Scientist: The binder covers a mostly helical surface of an archaeal SpoU-type tRNA/rRNA methyltransferase domain protein, where nonpolar side chains lie among charged ones.

The target sequence is: MYRCWFQQENEELDRWIHYSICSEASRLEANPVGNRLDISLPEYPLEIVFVLVKPAFSGNIGAVCRGMLNFGFDKLRIIGHDGEWDEETRKRAKHAQSVLDNAELFDDWESCMNDVSMVIGTSGKRELGTKIQFRHFLTPNELIDNFEGLNGRVAIVFGPEGMGLLQDELRQCDLLLTIPSWEGYPILNLSHAVTVVAYSMHTKITEMEEEKPMMNADQRRTMRDVAARIAQSLPLHESKKRGAEEQLIRTLMRSGPDEFEAHRLLGILTDAANALEIVQRNDN

The starting design, a 93-residue minibinder, is: GKEEKIEKLEKKAKEFMKEKGFKNPNIGLIIIIILIIVRQAAGKEIKDKFKKKANDKFKDDFDFDFSDFFKDGLKDDDVDDLYDDLFGDDDDS

The predicted pose of the binder on its target:
Amino acid sequence: MYRCWFQQENEELDRWIHYSICSEASRLEANPVGNRLDISLPEYPLEIVFVLVKPAFSGNIGAVCRGMLNFGFDKLRIIGHDGEWDEETRKRAKHAQSVLDNAELFDDWESCMNDVSMVIGTSGKRELGTKIQFRHFLTPNELIDNFEGLNGRVAIVFGPEGMGLLQDELRQCDLLLTIPSWEGYPILNLSHAVTVVAYSMHTKITEMEEEKPMMNADQRRTMRDVAARIAQSLPLHESKKRGAEEQLIRTLMRSGPDEFEAHRLLGILTDAANALEIVQRNDN
Amino acid sequence: GKEEKIEKLEKKAKEFMKEKGFKNPNIGLIIIIILIIVRQAAGKEIKDKFKKKANDKFKDDFDFDFSDFFKDGLKDDDVDDLYDDLFGDDDDS
């Protein structure tokens, strides 16, 4: 009886000490594991827009939003989705609900890409295709180096689970991106692929010091158009002209021109296209 | 082979542009590639006219002369090989 009362008091004191210690730790740590702090998103020189094409599983969209926001990105575009988010998608987004709510929805590629300076398609290393299409892929680090010292809007585009981006979609991209993974298990889940890219962009963008405008969206479209004119005028078999166009576009876009450089390059490219087209007509 | 020739051209172009004080040496490489395209598709005479016009425009905008690079860096015989390296089917499949 005497020992039982003494033990009971000690157990209650231990509980109070534990509660006091836990309460003190909670006050010193503003719940950093579970909660998003109420601070402004970073203002990076590059505005990265993540684009999902016909995502097959709504839950992955929620995980994508979470992965994006972990690295300070909140600009999501989706092609071919009605924007009706089910409970599972919302649950998986966690504290990134605003990314879902503010996501821009598009019916087609052209409207989605209308206002961007660069369109970057993602592809697996093991996708089959023409040699030209897969000749040169950028890693995330190489991609950031391509835009060093520039500002502008860049779209990074991810295809649906399983299939990825289609050949016609890859052709509409300006540059191609691959994530170097282990060859024994190379295919990443969609949300993991987005998160790896977001991490890579975040680490490099925070170190950028000097900013010049990228080519604008009209210059991007004109550069692609003049490249097509040049490729059509080359003395190549018709079956090779599409590949030549794609290679020329990849080469031009990989040069990373600013707005002034792009303006001057377009002048030179237009003069070349005009000269080649005249020669083609006169050979008739 | 072909990849080694492209790397040598890229290195020479970047060194030349850096020596002339350009921040973005890739622009010089692009202009060289455009000149190769015109040479191969339209012939030497049209390439020489285009080269003069392009060089004059480039000098006004960037304050240097591309002619020195071609005099020291590329021979006409190498242009055909570089065109094939840039636009040829590397795997021949």

How does it sit there?

Colleague: Every structure and outcome here is computed, not measured. The binder's second helix lies against target residues including T251, L265 and I268, while its third forms salt bridges with R264 and D271. Throughout, the residues we name above 100 are the target's, and the rest are the binder's.

Scientist: The starting design is the current lead. L86, in the fifth helix, grazes Q247, and G88, in a loop, has no lasting contact. Which way does binding move with L86Q+G88Y?

Colleague: Sharply downward, by prediction. The mutant has no reliable docked position, so its contacts are unknown. The old contacts explain little, though losing a flexible glycine or a nonpolar leucine could disturb the binder's own shape.

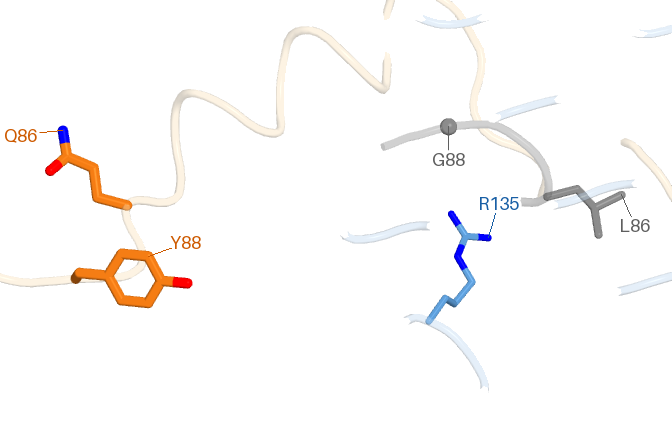
G88Y and L86Q are overlaid on the earlier pose near R135, with old side chains gray, new ones orange and target residues blue. Each close-up shows one of several predicted models, with close polar atoms joined by dashes; the discussion ignores those that don't recur across predictions.

Scientist: I31, in the second helix, rests on I268, and loop residue D91 brushes K131. Would I31R+D91S leave binding unaffected?

Colleague: No, predicted binding drops steeply, with no credible complex. A charged arginine in a nonpolar contact is the likelier cause, but D91S changes alongside it.

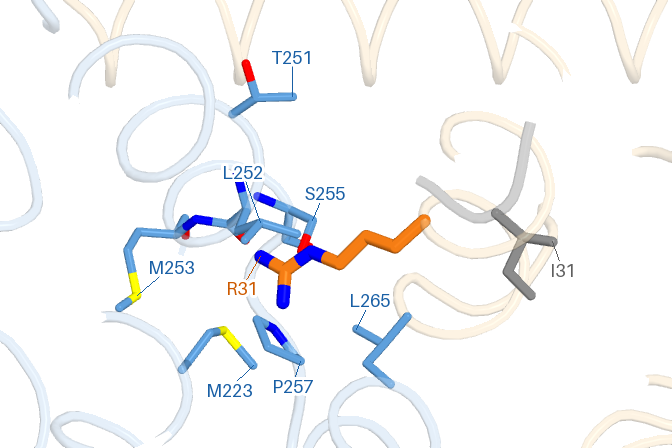
I31R is overlaid on the earlier pose near target residues L252, P257 and L265.

Scientist: Loop residue K23 pairs with E210 but sits near the like-charged K212. N26, in the second helix, touches S255, and D61, in the third, pairs with R264. How does K23H+N26L+D61Q compare with the current lead?

Colleague: It probably underperforms by a wide margin, and its placement is uncertain. Giving up the charges behind two salt bridges may outweigh any relief from repulsion.

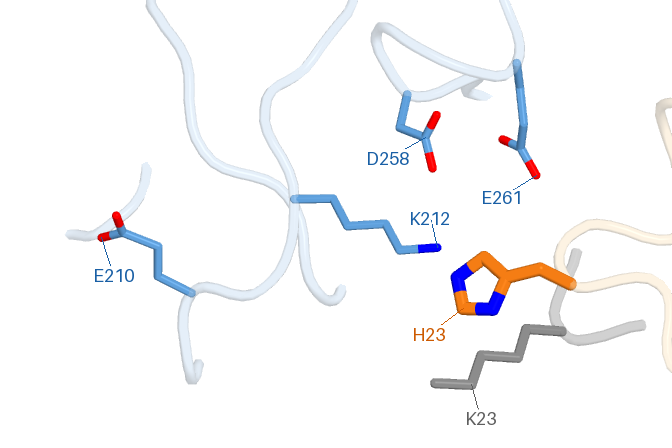
K23H is shown with target residues E210, K212, D258 and E261.

Scientist: I27, in the second helix, nestles against P257, E261 and L265. F50, in the third, lies on D271 and A272. Would I27V+F50I be a step backward?

Colleague: No, a large predicted step forward, and this becomes the current lead. Both smaller residues keep the same partners. A54 now reaches I268 and F58 reaches L265, while I34 leaves I268 and K23 moves away from K212. Less bulk may let the third helix settle closer, though neither substitution can be credited alone.

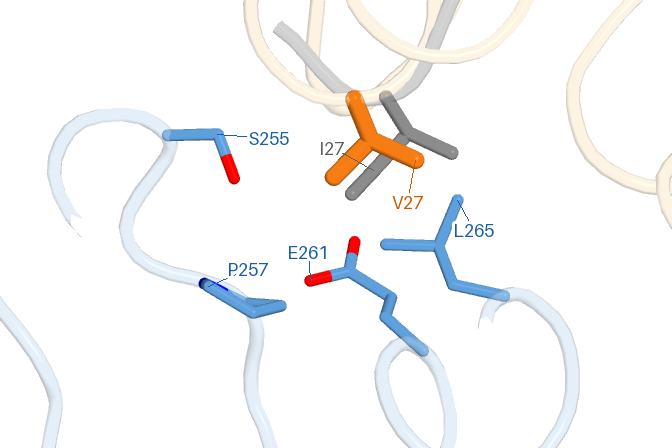
I27V is shown with target residues S255, P257, E261 and L265.

Scientist: In the second helix, I30 contacts T251, L252, S255 and L265, and A41 contacts P235. D61 has its salt bridge to R264. What does I30L+A41W+D61W do to binding strength?

Colleague: Predicted strength decreases greatly, and no dependable pose emerges. Two tryptophans may be too much bulk, and one removes the charge facing R264. Leucine's different branching could matter too.

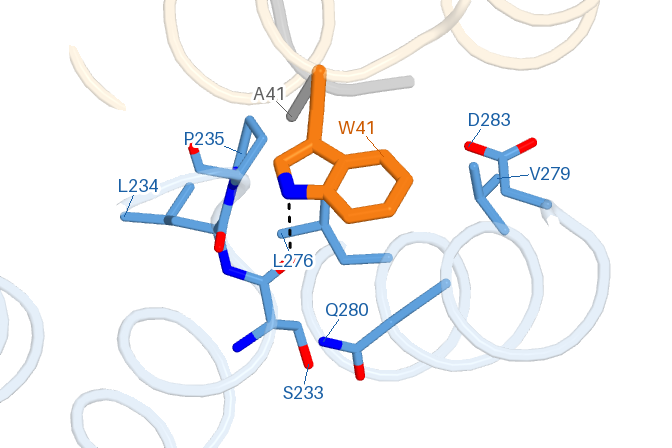
A41W is shown with target residues including L234, P235, L276 and V279.

Scientist: I6, in the first helix, only skims R135, while V27 sits against P257, E261 and L265. Does binding get worse or better with I6E+V27E?

Colleague: Much worse, most likely, with no convincing docking. I suspect V27E, which would put a negative charge in a largely nonpolar niche beside the negative E261.

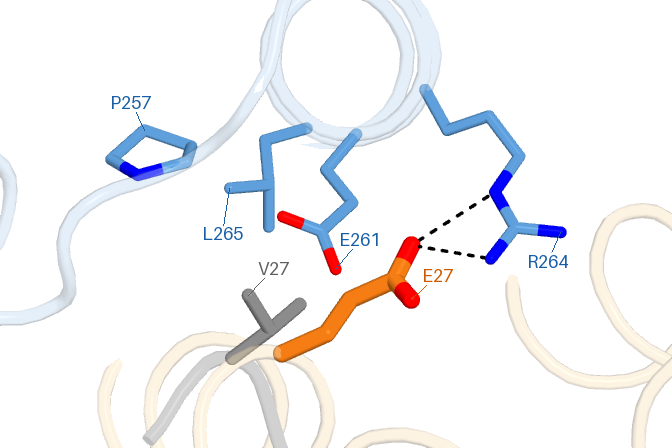
V27E is shown with target residues P257, E261, R264 and L265.

Scientist: Loop residue N24 hydrogen-bonds to E261. F87, in the fifth helix, lies against L234, L236 and A244. Where does N24A+F87Y take binding?

Colleague: Far downward, in the prediction, and the binder has no clear placement. Alanine's side chain cannot make that hydrogen bond, and tyrosine brings a hydroxyl to a greasy patch. Either could be responsible.

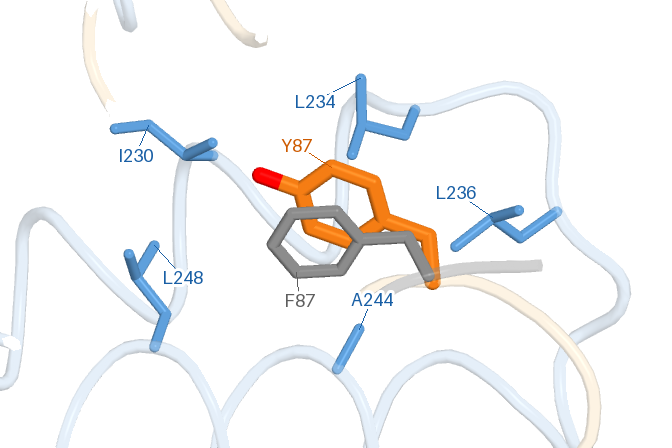
F87Y is shown with target residues I230, L234, L236, A244 and L248.

Scientist: K57, in the third helix, leans on R264, with a hydrogen bond involving the backbone. F87 still covers its nonpolar patch. Is it true that K57E+F87G leaves binding unaffected?

Colleague: Yes, predicted binding is essentially unaffected, so the current lead stays. E57 still touches R264, and G87 makes a backbone hydrogen bond with Q247. N24 and K53 gain hydrogen bonds to the backbone of S255 and G267, respectively, while F58 loses L265. The ring at 87 seems dispensable, unless those gains mask its loss.

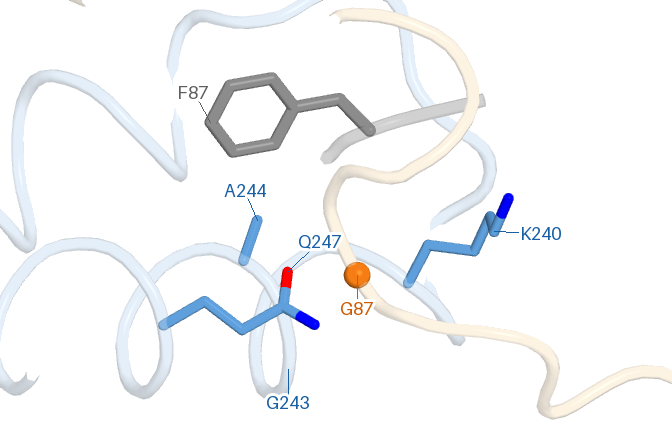
F87G is shown with the old binder overlaid on the new pose, near target residues K240, A244 and Q247.

Scientist: N24 bonds to E261, and I50 rests on D271 and A272. How does N24H+I50S measure up against the current lead?

Colleague: It probably falls far short, and yields no trustworthy complex. Histidine may not reproduce asparagine's hydrogen-bond geometry, and serine offers little nonpolar surface. Both mutants replacing N24 fare badly, but each carries another substitution.

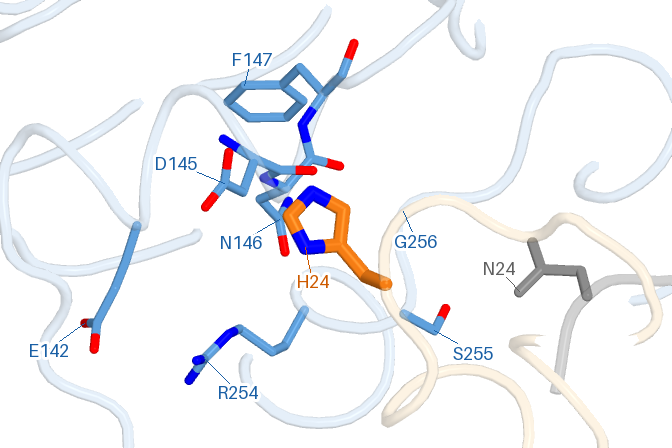
N24H is overlaid on the earlier pose near target residues R254, S255 and G256.

Scientist: I6 skims R135, I30 contacts T251, L252, S255 and L265, and K57 leans on R264. Is I6V+I30A+K57A a step backward?

Colleague: No, a predicted step forward, making it the current lead. V6 meets F134, A30 only grazes T251, L252 and S255, and A57 keeps both interactions with R264. N24 gains hydrogen bonds to the backbone of S255 and G256, although F58 loses L265 and K23 nears K212 again. Trimming position 30 may ease crowding, and removing the positive charge beside R264 may help, but their shares are unresolved.

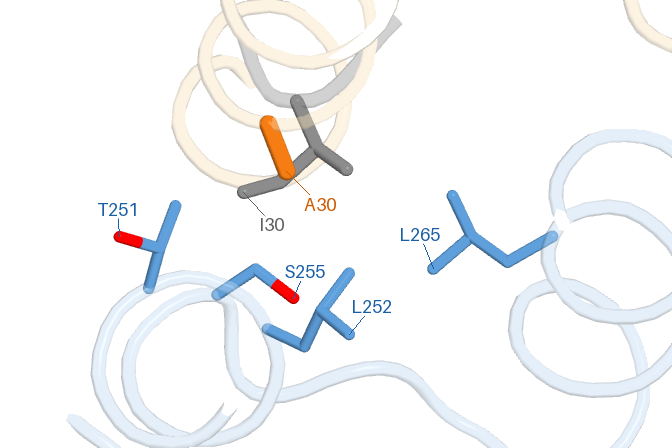
I30A is shown with target residues T251, L252, S255 and L265.

Scientist: I50 now touches D271, and F87 touches L234, L236 and A244. What is the impact of I50K+F87M?

Colleague: Predicted binding strength decreases sharply, leaving no reliable pose. Lysine might seem a good partner for D271, but the site also borders I268 and A272 and may need nonpolar packing. Since even glycine can be tolerated at 87, I suspect I50K more.

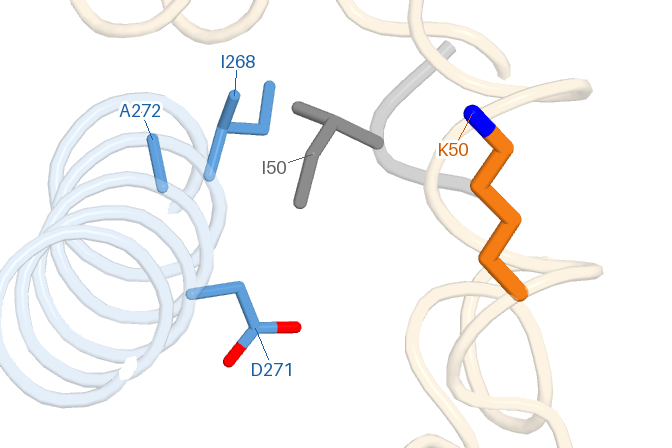
I50K is overlaid on the earlier pose near target residues I268, D271 and A272.

Scientist: V6 rests on F134, and F87 has the same partners as before. Is binding worse or better with V6I+F87I?

Colleague: Most likely neither, and the current lead stays. I6 lightly brushes Q133 and F134, and I87 keeps all of phenylalanine's partners. That patch apparently accepts an aliphatic side chain too.

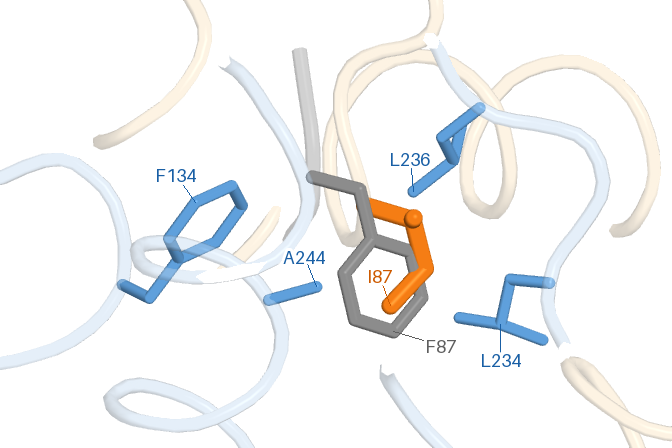
F87I is shown with target residues F134, L234, L236 and A244.

Scientist: Neither L29, in the second helix, nor D85, in the fifth, has a persistent target contact. Which direction does binding move with L29F+D85A?

Colleague: Upward, by prediction, so this is now the current lead. F29 reaches T251, and A85 just touches I132. V6 gains R135, I34 regains I268, F87 trades L236 for Q247, and N24 loses its bond to G256. The larger ring may extend the interface, while alanine may steady its helix better than aspartate does.

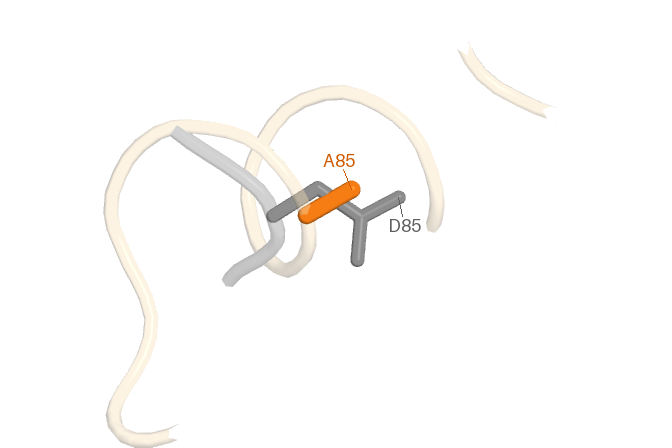
D85A is shown, with no target residue close enough to be drawn.

Scientist: V27 contacts P257, E261 and L265, and I31 contacts L265 and I268. I46, in the third helix, grazes A275 and V279. Would V27S+I31L+I46K leave binding unchanged?

Colleague: No, it is expected to drop a long way. S27 hydrogen-bonds to E261 but gives up valine's packing, L31 keeps only I268, and K46 rests on A275. F58 regains L265, but V6, I34 and A41 lose R135, I268 and P235, respectively. A new hydrogen bond seems poor compensation for the lost nonpolar contact.

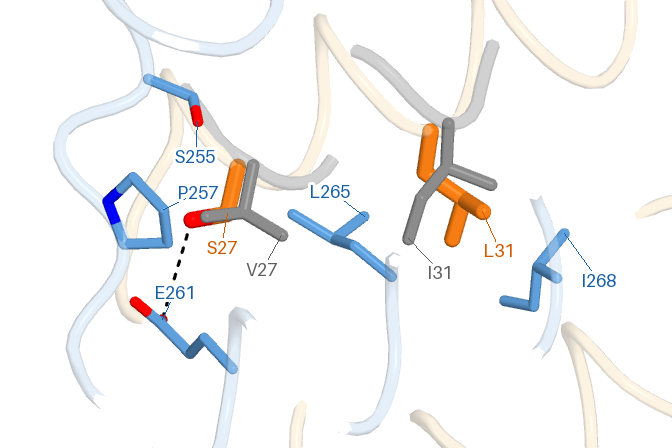
V27S and I31L are shown with target residues P257, E261, L265 and I268.

Scientist: I50 touches D271, while F62, in a loop, and D78, in the fifth helix, make no stable target contact. How does I50V+F62M+D78E compare with the current lead?

Colleague: It probably matches it, and is not carried forward. V50 lightly touches I268 and A272, M62 and E78 remain off the interface, and I37 gains L248. Valine may preserve enough nonpolar character at 50.

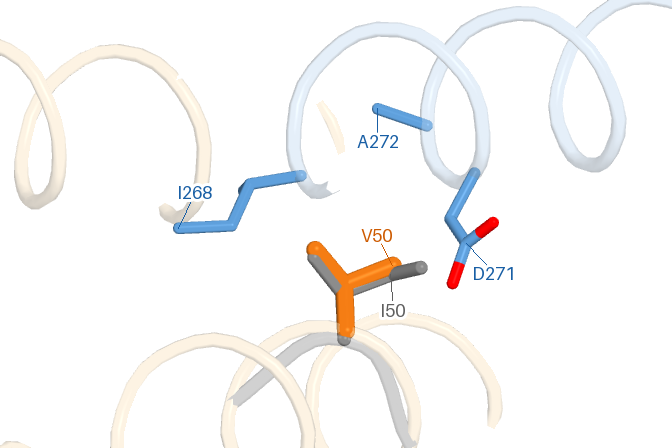
I50V is shown with target residues I268, D271 and A272.

Scientist: Which design is best overall?

Colleague: The one carrying I6V+I27V+L29F+I30A+F50I+K57A+D85A. It is predicted to bind far better than the start, with a confidently modelled interface.

Its sequence is: GKEEKVEKLEKKAKEFMKEKGFKNPNVGFAIIIILIIVRQAAGKEIKDKIKKKANDAFKDDFDFDFSDFFKDGLKDDDVDDLYDALFGDDDDS

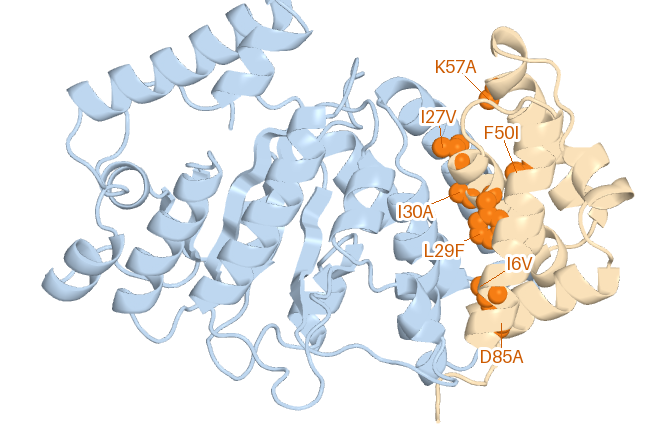
The whole final complex shows the target in pale blue, the binder in pale orange and side chains that differ from the start as orange spheres.

Scientist: So what does this target want from a binder?

Colleague: The predictions favor compact nonpolar side chains over the surface around L265, I268 and A272: valine at 27, isoleucine at 31 and 34, and isoleucine or valine at 50. They also favor alanine at 30, 57 and 85, and phenylalanine at 29 against T251. Around that core, the favored designs keep N24 bonded to E261, K53 paired with D271 and D61 paired with R264. Positions 6 and 87 allow some variation.

The predictions argue against charged or polar residues at 27, 31 and 50, replacing N24 or D61, and tryptophan at 41. Every mutant combines substitutions, so each preference at a single position remains an inference.